# Shaping a minibinder against an S-protein homolog

A phenylalanine on a β-strand, one of a cluster of aromatic side chains bordered by charged residues, marks the site studied here on the S-protein homolog of *Saponaria officinalis*. The binder has 68 residues, arranged as an N-terminal loop and three helices.

Target sequence: MCTITLKYLLIIALLANFSEAFHWPSRSKVNISITNTFYHPNTNLTVNCKSKHKDLNIHVIPNGETYEFTVKNRIWGSTFYYCRFSFDDKSYNFKVYNQKTDKGLCLGHCRWEMTEEYPFLITYNDRGERYGHFFYWDEFESDIRRILNS

Starting binder: QRPVPVVSDEAHQMVRLLLRAKGLSEEEFRQIIEELRREVERNGPSDEIKKGDRELMARIAIVYLARQ

Predicted complex (target, then binder):
């Protein structure tokens, strides 16, 4: 009961060969981990991470402990997460992920070690050796304010 | 946009230990920082990482001495 003409069989065969190699794009995932590496052992790190569309709520990170969450990269545009960090009498808005700048740096896992004096992003070189990048706590305050006011 | 300095894990860990130290005099702190600076210059794995390690130590020295 097949009424397929020869030309349609050729089209189907070409599509079958193409579809075997074709994969729909999927959004890659990135793990964000934030570890309290404060030098004062009894200081908790309070964190509230947000994106444009999500609020992950307040979490308290005891010394030596880690808070993790997963984000998805956008196929078009850029995924952006910032967090409000609070400890002692201080509070900062700090960027923990920007797809444009961090996707190639984090390679699927952005590992943050937070100290009282600086955020530290862990990276690895080609030999698997640990390196990193330090930031100022206030480094992204104006950028985040600009994004939130737009 | 500020370049993101690449820093060794060793410098990061040594700075954390230094910040935990209590009761250091200003002179003791300066001696430790200068000794770390010499070690970075002698044994750092690359010029880029040496530069990042120096920047981290300079930042911490300013903050620590201004706050103590």
């Amino acid at each position: 009961m097949c009424t397929i003409t020869l030309k349609y069989l050729l089209i189907i065969a070409l599509l079958a060969n193409f579809s075997e190699a074709f994969h729909w794009p999927s959004r890659s995932k990135v793990n964000i981990s934030i570890t309290n590496t404060f030098y004062h052992p009894n200081t908790n790190l309070t964190v509230n991470c947000k994106s444009k569309h999500k609020d992950l709520n307040i979490h308290v990170i005891p010394n030596g402990e880690t808070y993790e969450f997963t984000v998805k990269n956008r196929i078009w545009g850029s995924t952006f997460y910032y967090c409000r960090f609070s400890f002692d009498d201080k509070s900062y808005n700090f960027k923990v992920y920007n797809q444009k700048t961090d996707k190639g740096l984090c390679l699927g896992h952005c590992r943050w070690e937070m100290t009282e004096e600086y955020p530290f992003l862990i990276t690895y070189n080609d030999r698997g050796e640990r390196y990193g990048h330090f930031f100022y706590w206030d480094e992204f305050e104006s950028d985040i304010r600009r994004i939130l006011n737009s | 946009q500020r370049p993101v300095p690449v820093v060794s894990d060793e410098a990061h860990q040594m700075v954390r230990l230094l910040l935990r130290a209590k009761g250091l005099s200003e002179e003791e702190f300066r001696q430790i920082i200068e000794e770390l600076r010499r070690e970075v210059e002698r044994n750092g794995p690359s010029d880029e990482i040496k530069k990042g390690d120096r920047e981290l130590m300079a930042r911490i020295a300013i903050v620590y001495l201004a706050r103590q």

All structures and binding effects described here are computed predictions, not experimental measurements. Each round makes replacements in the parent sequence, the best design so far, and is judged against it.

## Round 1. D9E and Q13R

In helix 1, binder Asp9 forms a salt bridge with target Arg130, while Gln13 grazes target Glu113 and Arg130. The predicted effect of D9E with Q13R is that binding stays about the same, and the parent sequence is kept. Glu9 retains the bridge and Arg13 adds one to Glu113, but each also approaches a like charge, so attraction and repulsion may cancel.

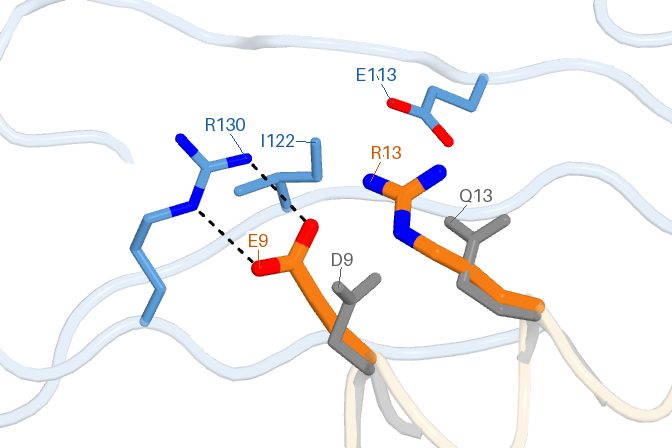
D9E and Q13R near target Glu113, Ile122 and Arg130, with old side chains gray, new ones orange and target residues blue. Only one of the repeated predictions is pictured each time, with dashes for its possible hydrogen bonds; the discussion ignores those that don't recur across predictions.

## Round 2. S8L and I49Y

Binder Ser8, in the N-terminal loop, brushes target Phe120 and Tyr131, and Ile49 in helix 3 rests against that tyrosine. The S8L/I49Y variant is predicted to bind far less tightly than the parent sequence. It cannot be placed reliably on the target; either larger side chain might crowd Tyr131.

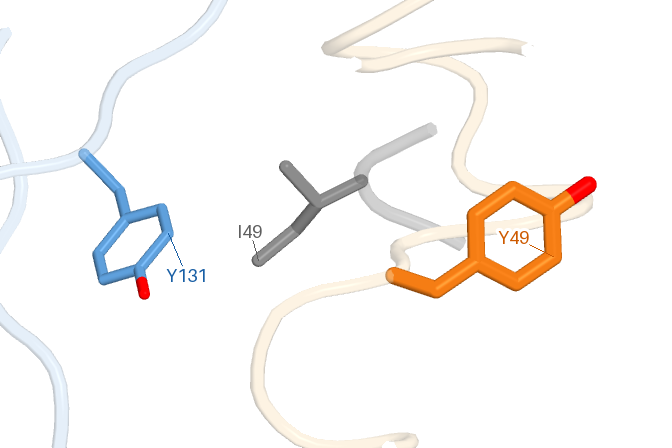
I49Y beside target Tyr131, overlaid on the parent pose.

## Round 3. E55L

Binder Glu55, in helix 3, lies against target Phe134. Per the model, E55L probably boosts affinity greatly, and the variant becomes the parent sequence.

Leu55 itself makes no lasting target contact, but the binder shifts. Its His12 gains a backbone hydrogen bond to target Tyr118, Val15 reaches target Phe134, and Arg16 pairs with target Glu116, while some packing on target Thr37, Tyr39 and Tyr131 is lost. Removing a carboxylate, which is costly to bury, plausibly lets the binder settle better over the aromatic surface.

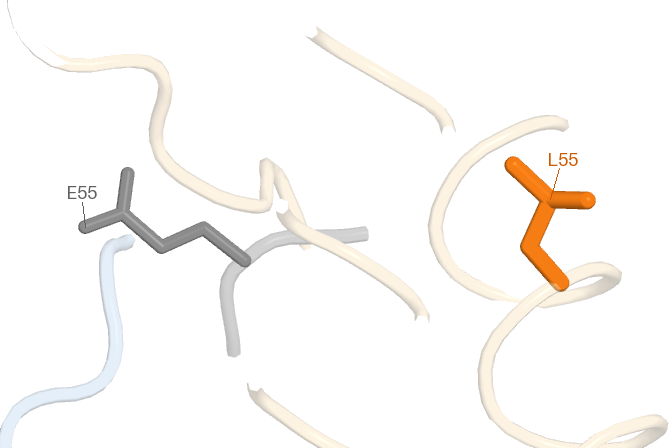
E55L, with the earlier binder overlaid on the variant's pose.

## Round 4. V6L

Binder Val6, in the N-terminal loop, leans on target Tyr131. The modeled complex suggests that V6L greatly loosens binding. Leu6 meets target His133 instead, binder Val15 leaves target Tyr118, and binder Arg16 loses its salt bridges to target Glu116 and Glu117. The longer side chain may nudge helix 1 out of position.

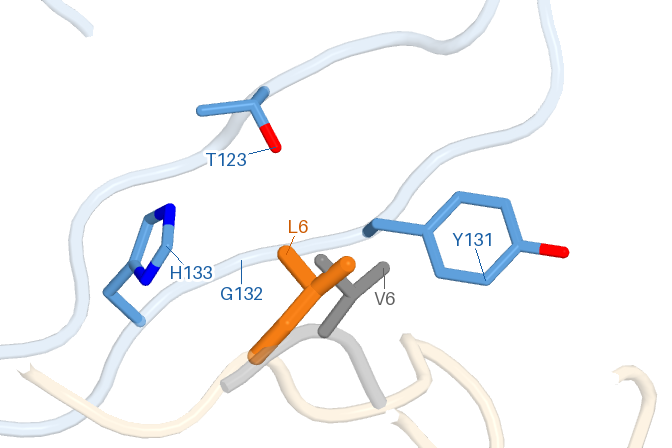
V6L among target Thr123, Tyr131, Gly132 and His133.

## Round 5. R37I and L56V

Binder Arg37, in helix 2, hydrogen-bonds to the backbone of target Phe134 and pairs with target Glu139; Leu56, in helix 3, touches the same phenylalanine. When R37I and L56V are applied, binding is expected to weaken sharply. No dependable arrangement emerges. Isoleucine cannot supply arginine's polar bonds and valine has less reach than leucine, so either could be responsible.

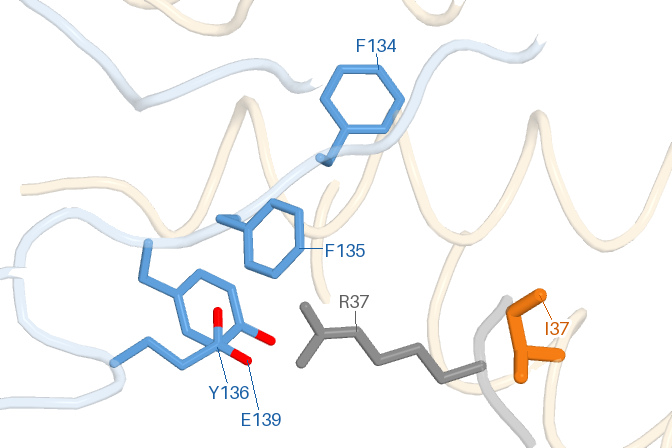
R37I near target Phe134, Tyr136 and Glu139, overlaid on the parent pose.

## Round 6. V6Y and H12W

Binder Val6 contacts target Tyr131, while His12 in helix 1 hydrogen-bonds to target Tyr118 and nestles against it and Phe120. Predicted affinity following V6Y and H12W turns out much lower. The variant's placement is uncertain. Excess bulk is a plausible cause, particularly since leucine alone is already unfavorable at position 6.

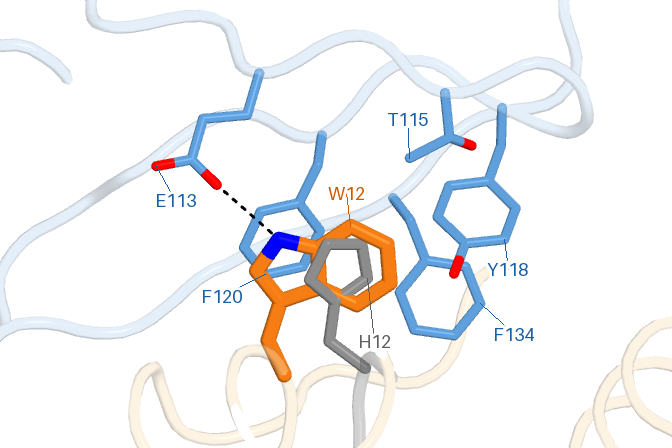
H12W near target Tyr118, Phe120 and Phe134.

## Round 7. P5K and I33A

Binder Pro5, in the loop, makes a backbone hydrogen bond to target His133, and Ile33 in helix 2 covers target Phe134 and Tyr136. The expected effect of P5K with I33A is that binding gets far weaker. The complex is too poorly defined to assign contacts. Alanine would cover less of the rings and lysine could make the loop more flexible, but these effects cannot be separated.

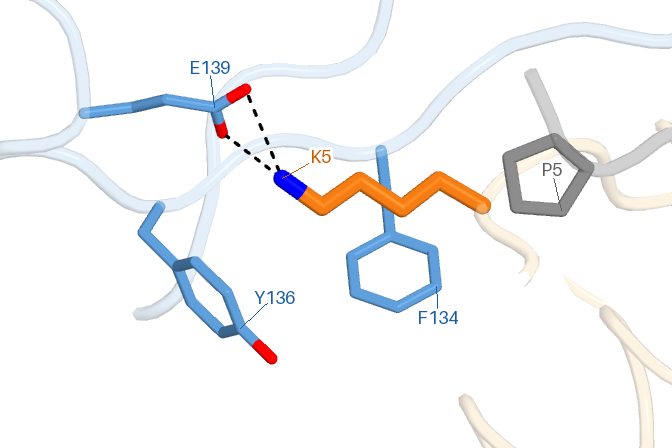
P5K with target Phe134, Tyr136 and Glu139.

## Round 8. R37Q and S46K

Binder Arg37 engages target Glu139 and the Phe134 backbone, whereas Ser46, in the loop before helix 3, has no regular partner. The R37Q/S46K variant is predicted to bind much less tightly than the parent sequence, and its position is unresolved. As in round 5, losing the charge opposite Glu139 is a candidate explanation, although neither round isolates it.

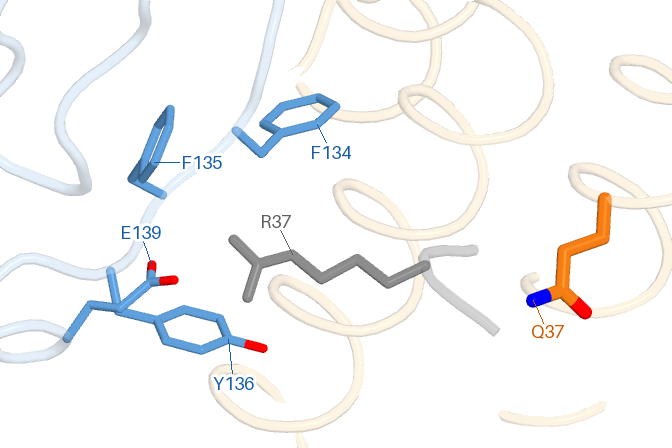
R37Q near target Phe134 and Glu139, overlaid on the parent pose.

## Round 9. S8Q

Binder Ser8, just before helix 1, now only skims target Arg130. Per the model, S8Q probably lowers affinity substantially. No trustworthy pose results, and so faint an original contact does not explain the loss. A need for a small residue at the helix entrance would fit both this replacement and S8L.

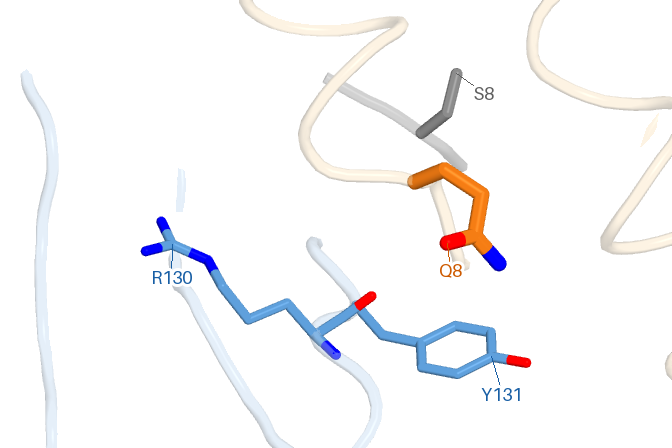
S8Q beside target Arg130 and Tyr131.

## Round 10. D9E

Binder Asp9 lies against target Arg130 and forms a salt bridge with it. The modeled complex suggests that D9E alone leaves binding essentially unchanged, so the parent sequence stays. Glu9 sits near the like charge of target Glu113 and this time lacks the bridge, which implies that the pairing contributes little.

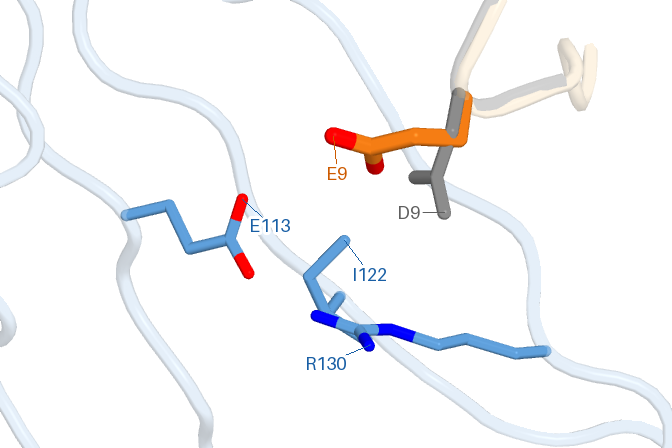
D9E near target Glu113, Ile122 and Arg130.

## Round 11. R20L and L56F

Binder Arg20, in helix 1, touches target Tyr39 and pairs with target Glu117, while binder Leu56 meets target Phe134. With R20L and L56F applied, modeled binding should weaken severely. The resulting geometry is unreliable; a lost salt bridge, an oversized ring against Phe134, or both could account for the decline.

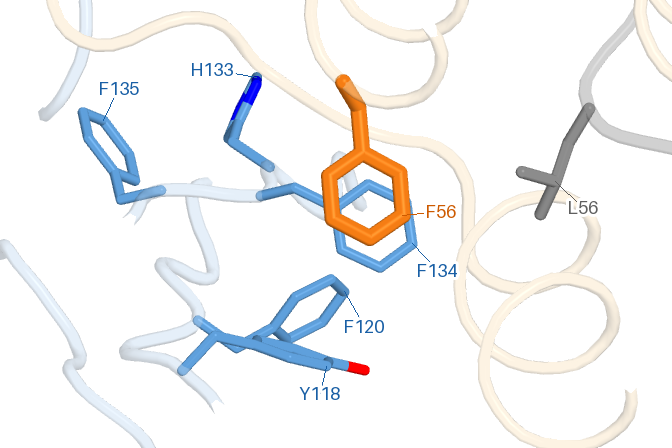
L56F near target Tyr118, Phe120 and Phe134, overlaid on the parent pose.

## Round 12. R16G and R30Y

Binder Arg16, in helix 1, bridges to target Glu116 and Glu117, hydrogen-bonds to the Thr37 backbone and lies along Thr115 and Tyr118. Binder Arg30, in helix 2, engages target Tyr136 and pairs with Asp138. Computed affinity following R16G and R30Y turns out far lower. No clear binding mode remains. Both replacements remove a positive charge facing acidic residues, and glycine may also destabilize the helix.

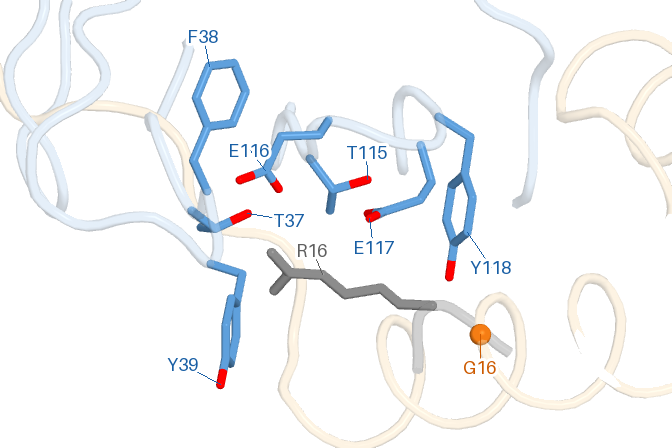
R16G near target Thr37, Glu116, Glu117 and Tyr118, overlaid on the parent pose.

## Round 13. H12F and L56R

Binder His12 sits against target Tyr118 and Phe120, and binder Leu56 against target Phe134. The predicted effect of H12F with L56R is that binding gets much weaker. New contacts cannot be read with confidence. Phenylalanine lacks histidine's means of hydrogen bonding to Tyr118, and arginine brings charge to a nonpolar contact; either may be costly.

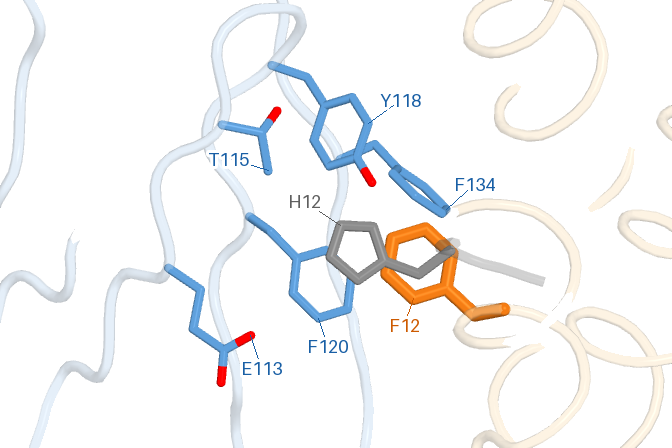
H12F near target Tyr118, Phe120 and Phe134.

## Round 14. F29I and D47N

Binder Phe29, in helix 2, spans target Tyr118, Phe134 and Tyr136; binder Asp47, in a loop, lightly touches target Arg127, Glu129 and Tyr131. The F29I/D47N variant is expected to bind far less tightly than the parent sequence. Its orientation is undetermined. Isoleucine may fail to fill the space among the rings, though D47N could also contribute.

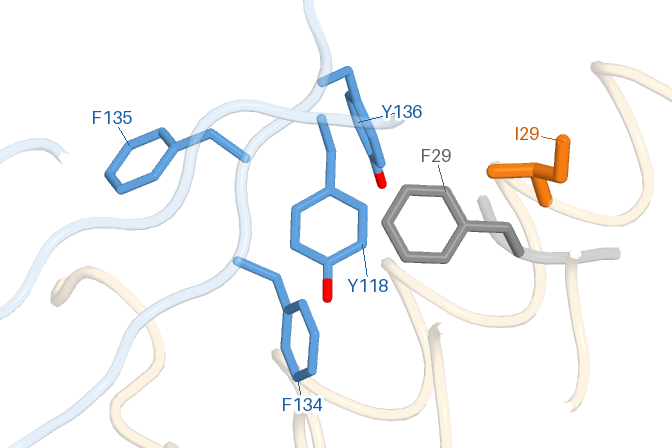
F29I near target Tyr118, Phe134 and Tyr136, overlaid on the parent pose.

## Round 15. R30K and D47V

Binder Arg30 contacts target Tyr136 and Asp138, while binder Asp47 lies at the fringe of the site. Per the model, R30K with D47V probably lowers affinity steeply, leaving no credible pose. Since lysine keeps the charge, the cause may be the loss of arginine's shape or of Asp47, which round 14 also replaces.

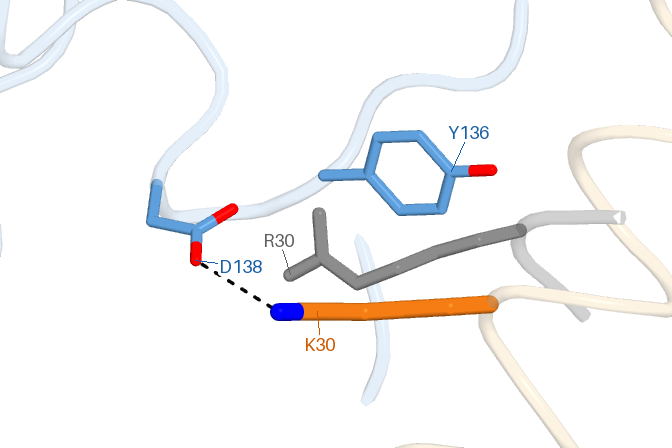
R30K beside target Tyr136 and Asp138.

## Round 16. L56M

Binder Leu56, resting on target Phe134, is now replaced alone. The modeled complex suggests that L56M loosens binding greatly. Met56 still touches Phe134, but binder Val15 parts from target Tyr118 and binder Arg16 loses its bridge to target Glu117. Leucine's particular shape may help seat helix 1, consistent with the poor predictions for variants carrying valine, phenylalanine or arginine here.

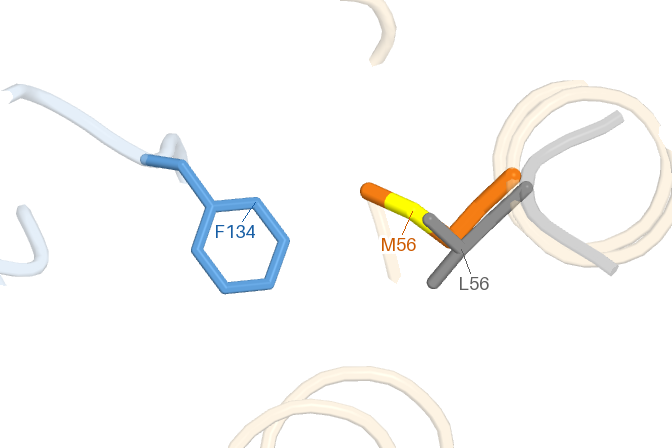
L56M beside target Phe134.

## Round 17. R2K and V4A

Near the binder's N-terminus, Arg2 has no persistent target contact and Val4 leans on target His133. When R2K and V4A are applied, binding is predicted to strengthen, and both pass into the parent sequence. Lys2 remains free, while Ala4 trades packing for a backbone hydrogen bond to His133. A smaller side chain may let the main chain approach, although neither replacement is tested alone.

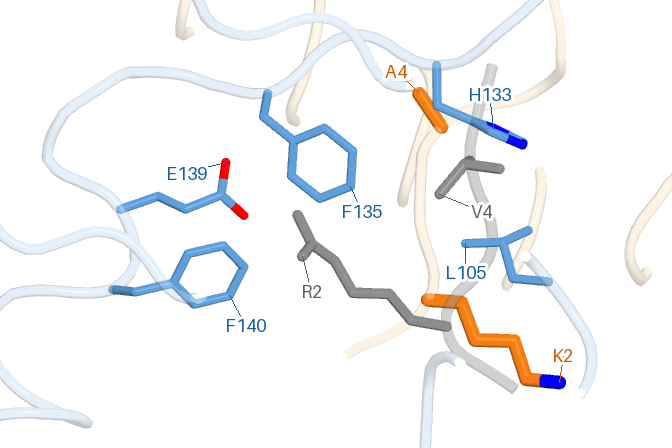
R2K and V4A with target His133, Phe135 and Glu139.

## Round 18. V63A

Binder Val63, in helix 3, makes no sustained contact with the target in this pose. Predicted affinity following V63A turns out lower. Ala63 makes none either, so contacts do not explain the result; poorer packing within the binder is one possibility.

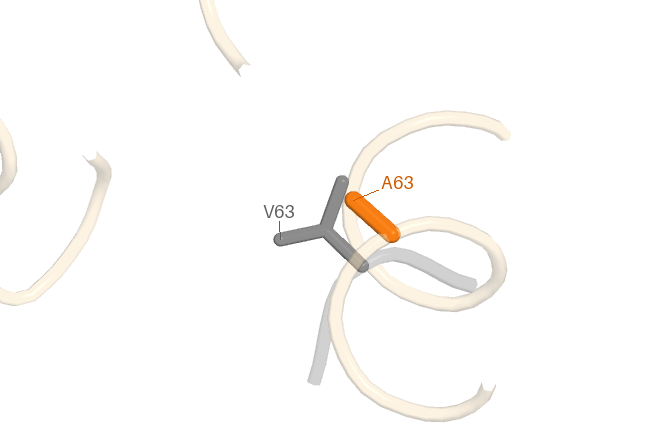
V63A, with no target residue close enough to be drawn.

## Round 19. P5A

Binder Pro5 now only grazes target Gly132 and His133. The computed effect of P5A is that binding gets weaker. Ala5 still brushes Gly132, but neighboring Ala4 loses its hydrogen bond to His133. Proline's rigidity may hold the loop in register, which would also fit the P5K variant.

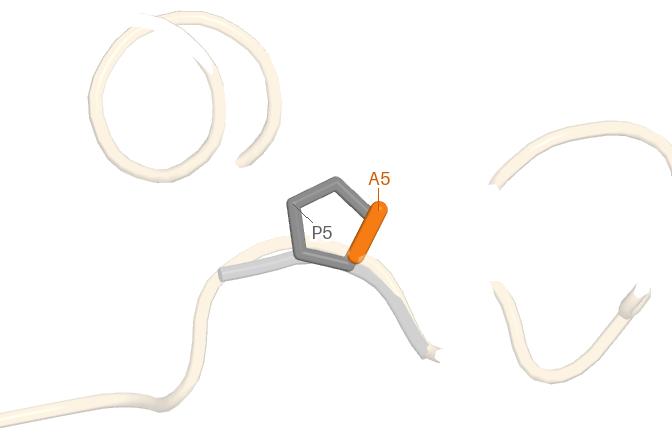
P5A, with no target residue close enough to be drawn.

## What the target asks of a binder

The best design carries R2K, V4A and E55L and is predicted to bind far better than the starting binder.

Final binder: QKPAPVVSDEAHQMVRLLLRAKGLSEEEFRQIIEELRREVERNGPSDEIKKGDRLLMARIAIVYLARQ

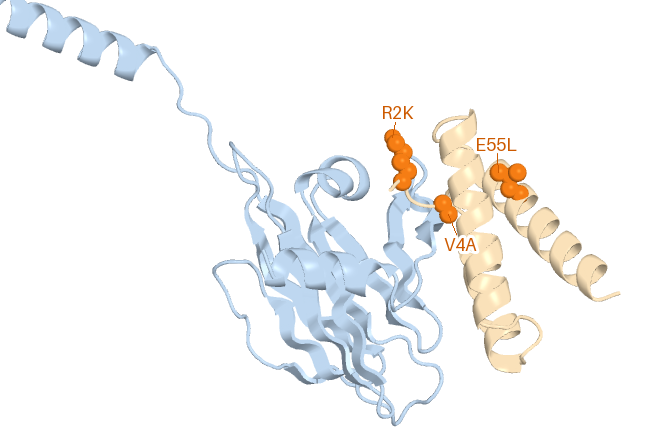
The final complex, with the target pale blue, the binder pale orange and side chains that differ from the start as orange spheres.

The predictions favor closely fitted nonpolar side chains over target Tyr118, Phe120, Phe134 and Tyr136, supplied by binder Val7, Val15, Leu19, Phe29, Ile33 and Leu56, with His12 adding hydrogen bonds to Tyr118. At the acidic border, they favor designs that keep binder Arg16 opposite target Glu116 and Glu117, Arg30 opposite Asp138, and Arg37 opposite Glu139. Of these binder positions only 56 is tested alone; the case for the others rests on contacts or paired replacements.

The binder's N-terminal loop bonds through its backbone to target Gly132 and His133, and fares best with Ala4 (alongside Lys2), a rigid Pro5, a compact Val6 and a small Ser8. Position 9 accepts either acidic residue, and position 55 does much better with leucine than glutamate. The predictions argue against a carboxylate beside target Phe134, added bulk at binder positions 6 and 8, reshaping Leu56, and trimming Val63, even though it makes no steady contact with the target.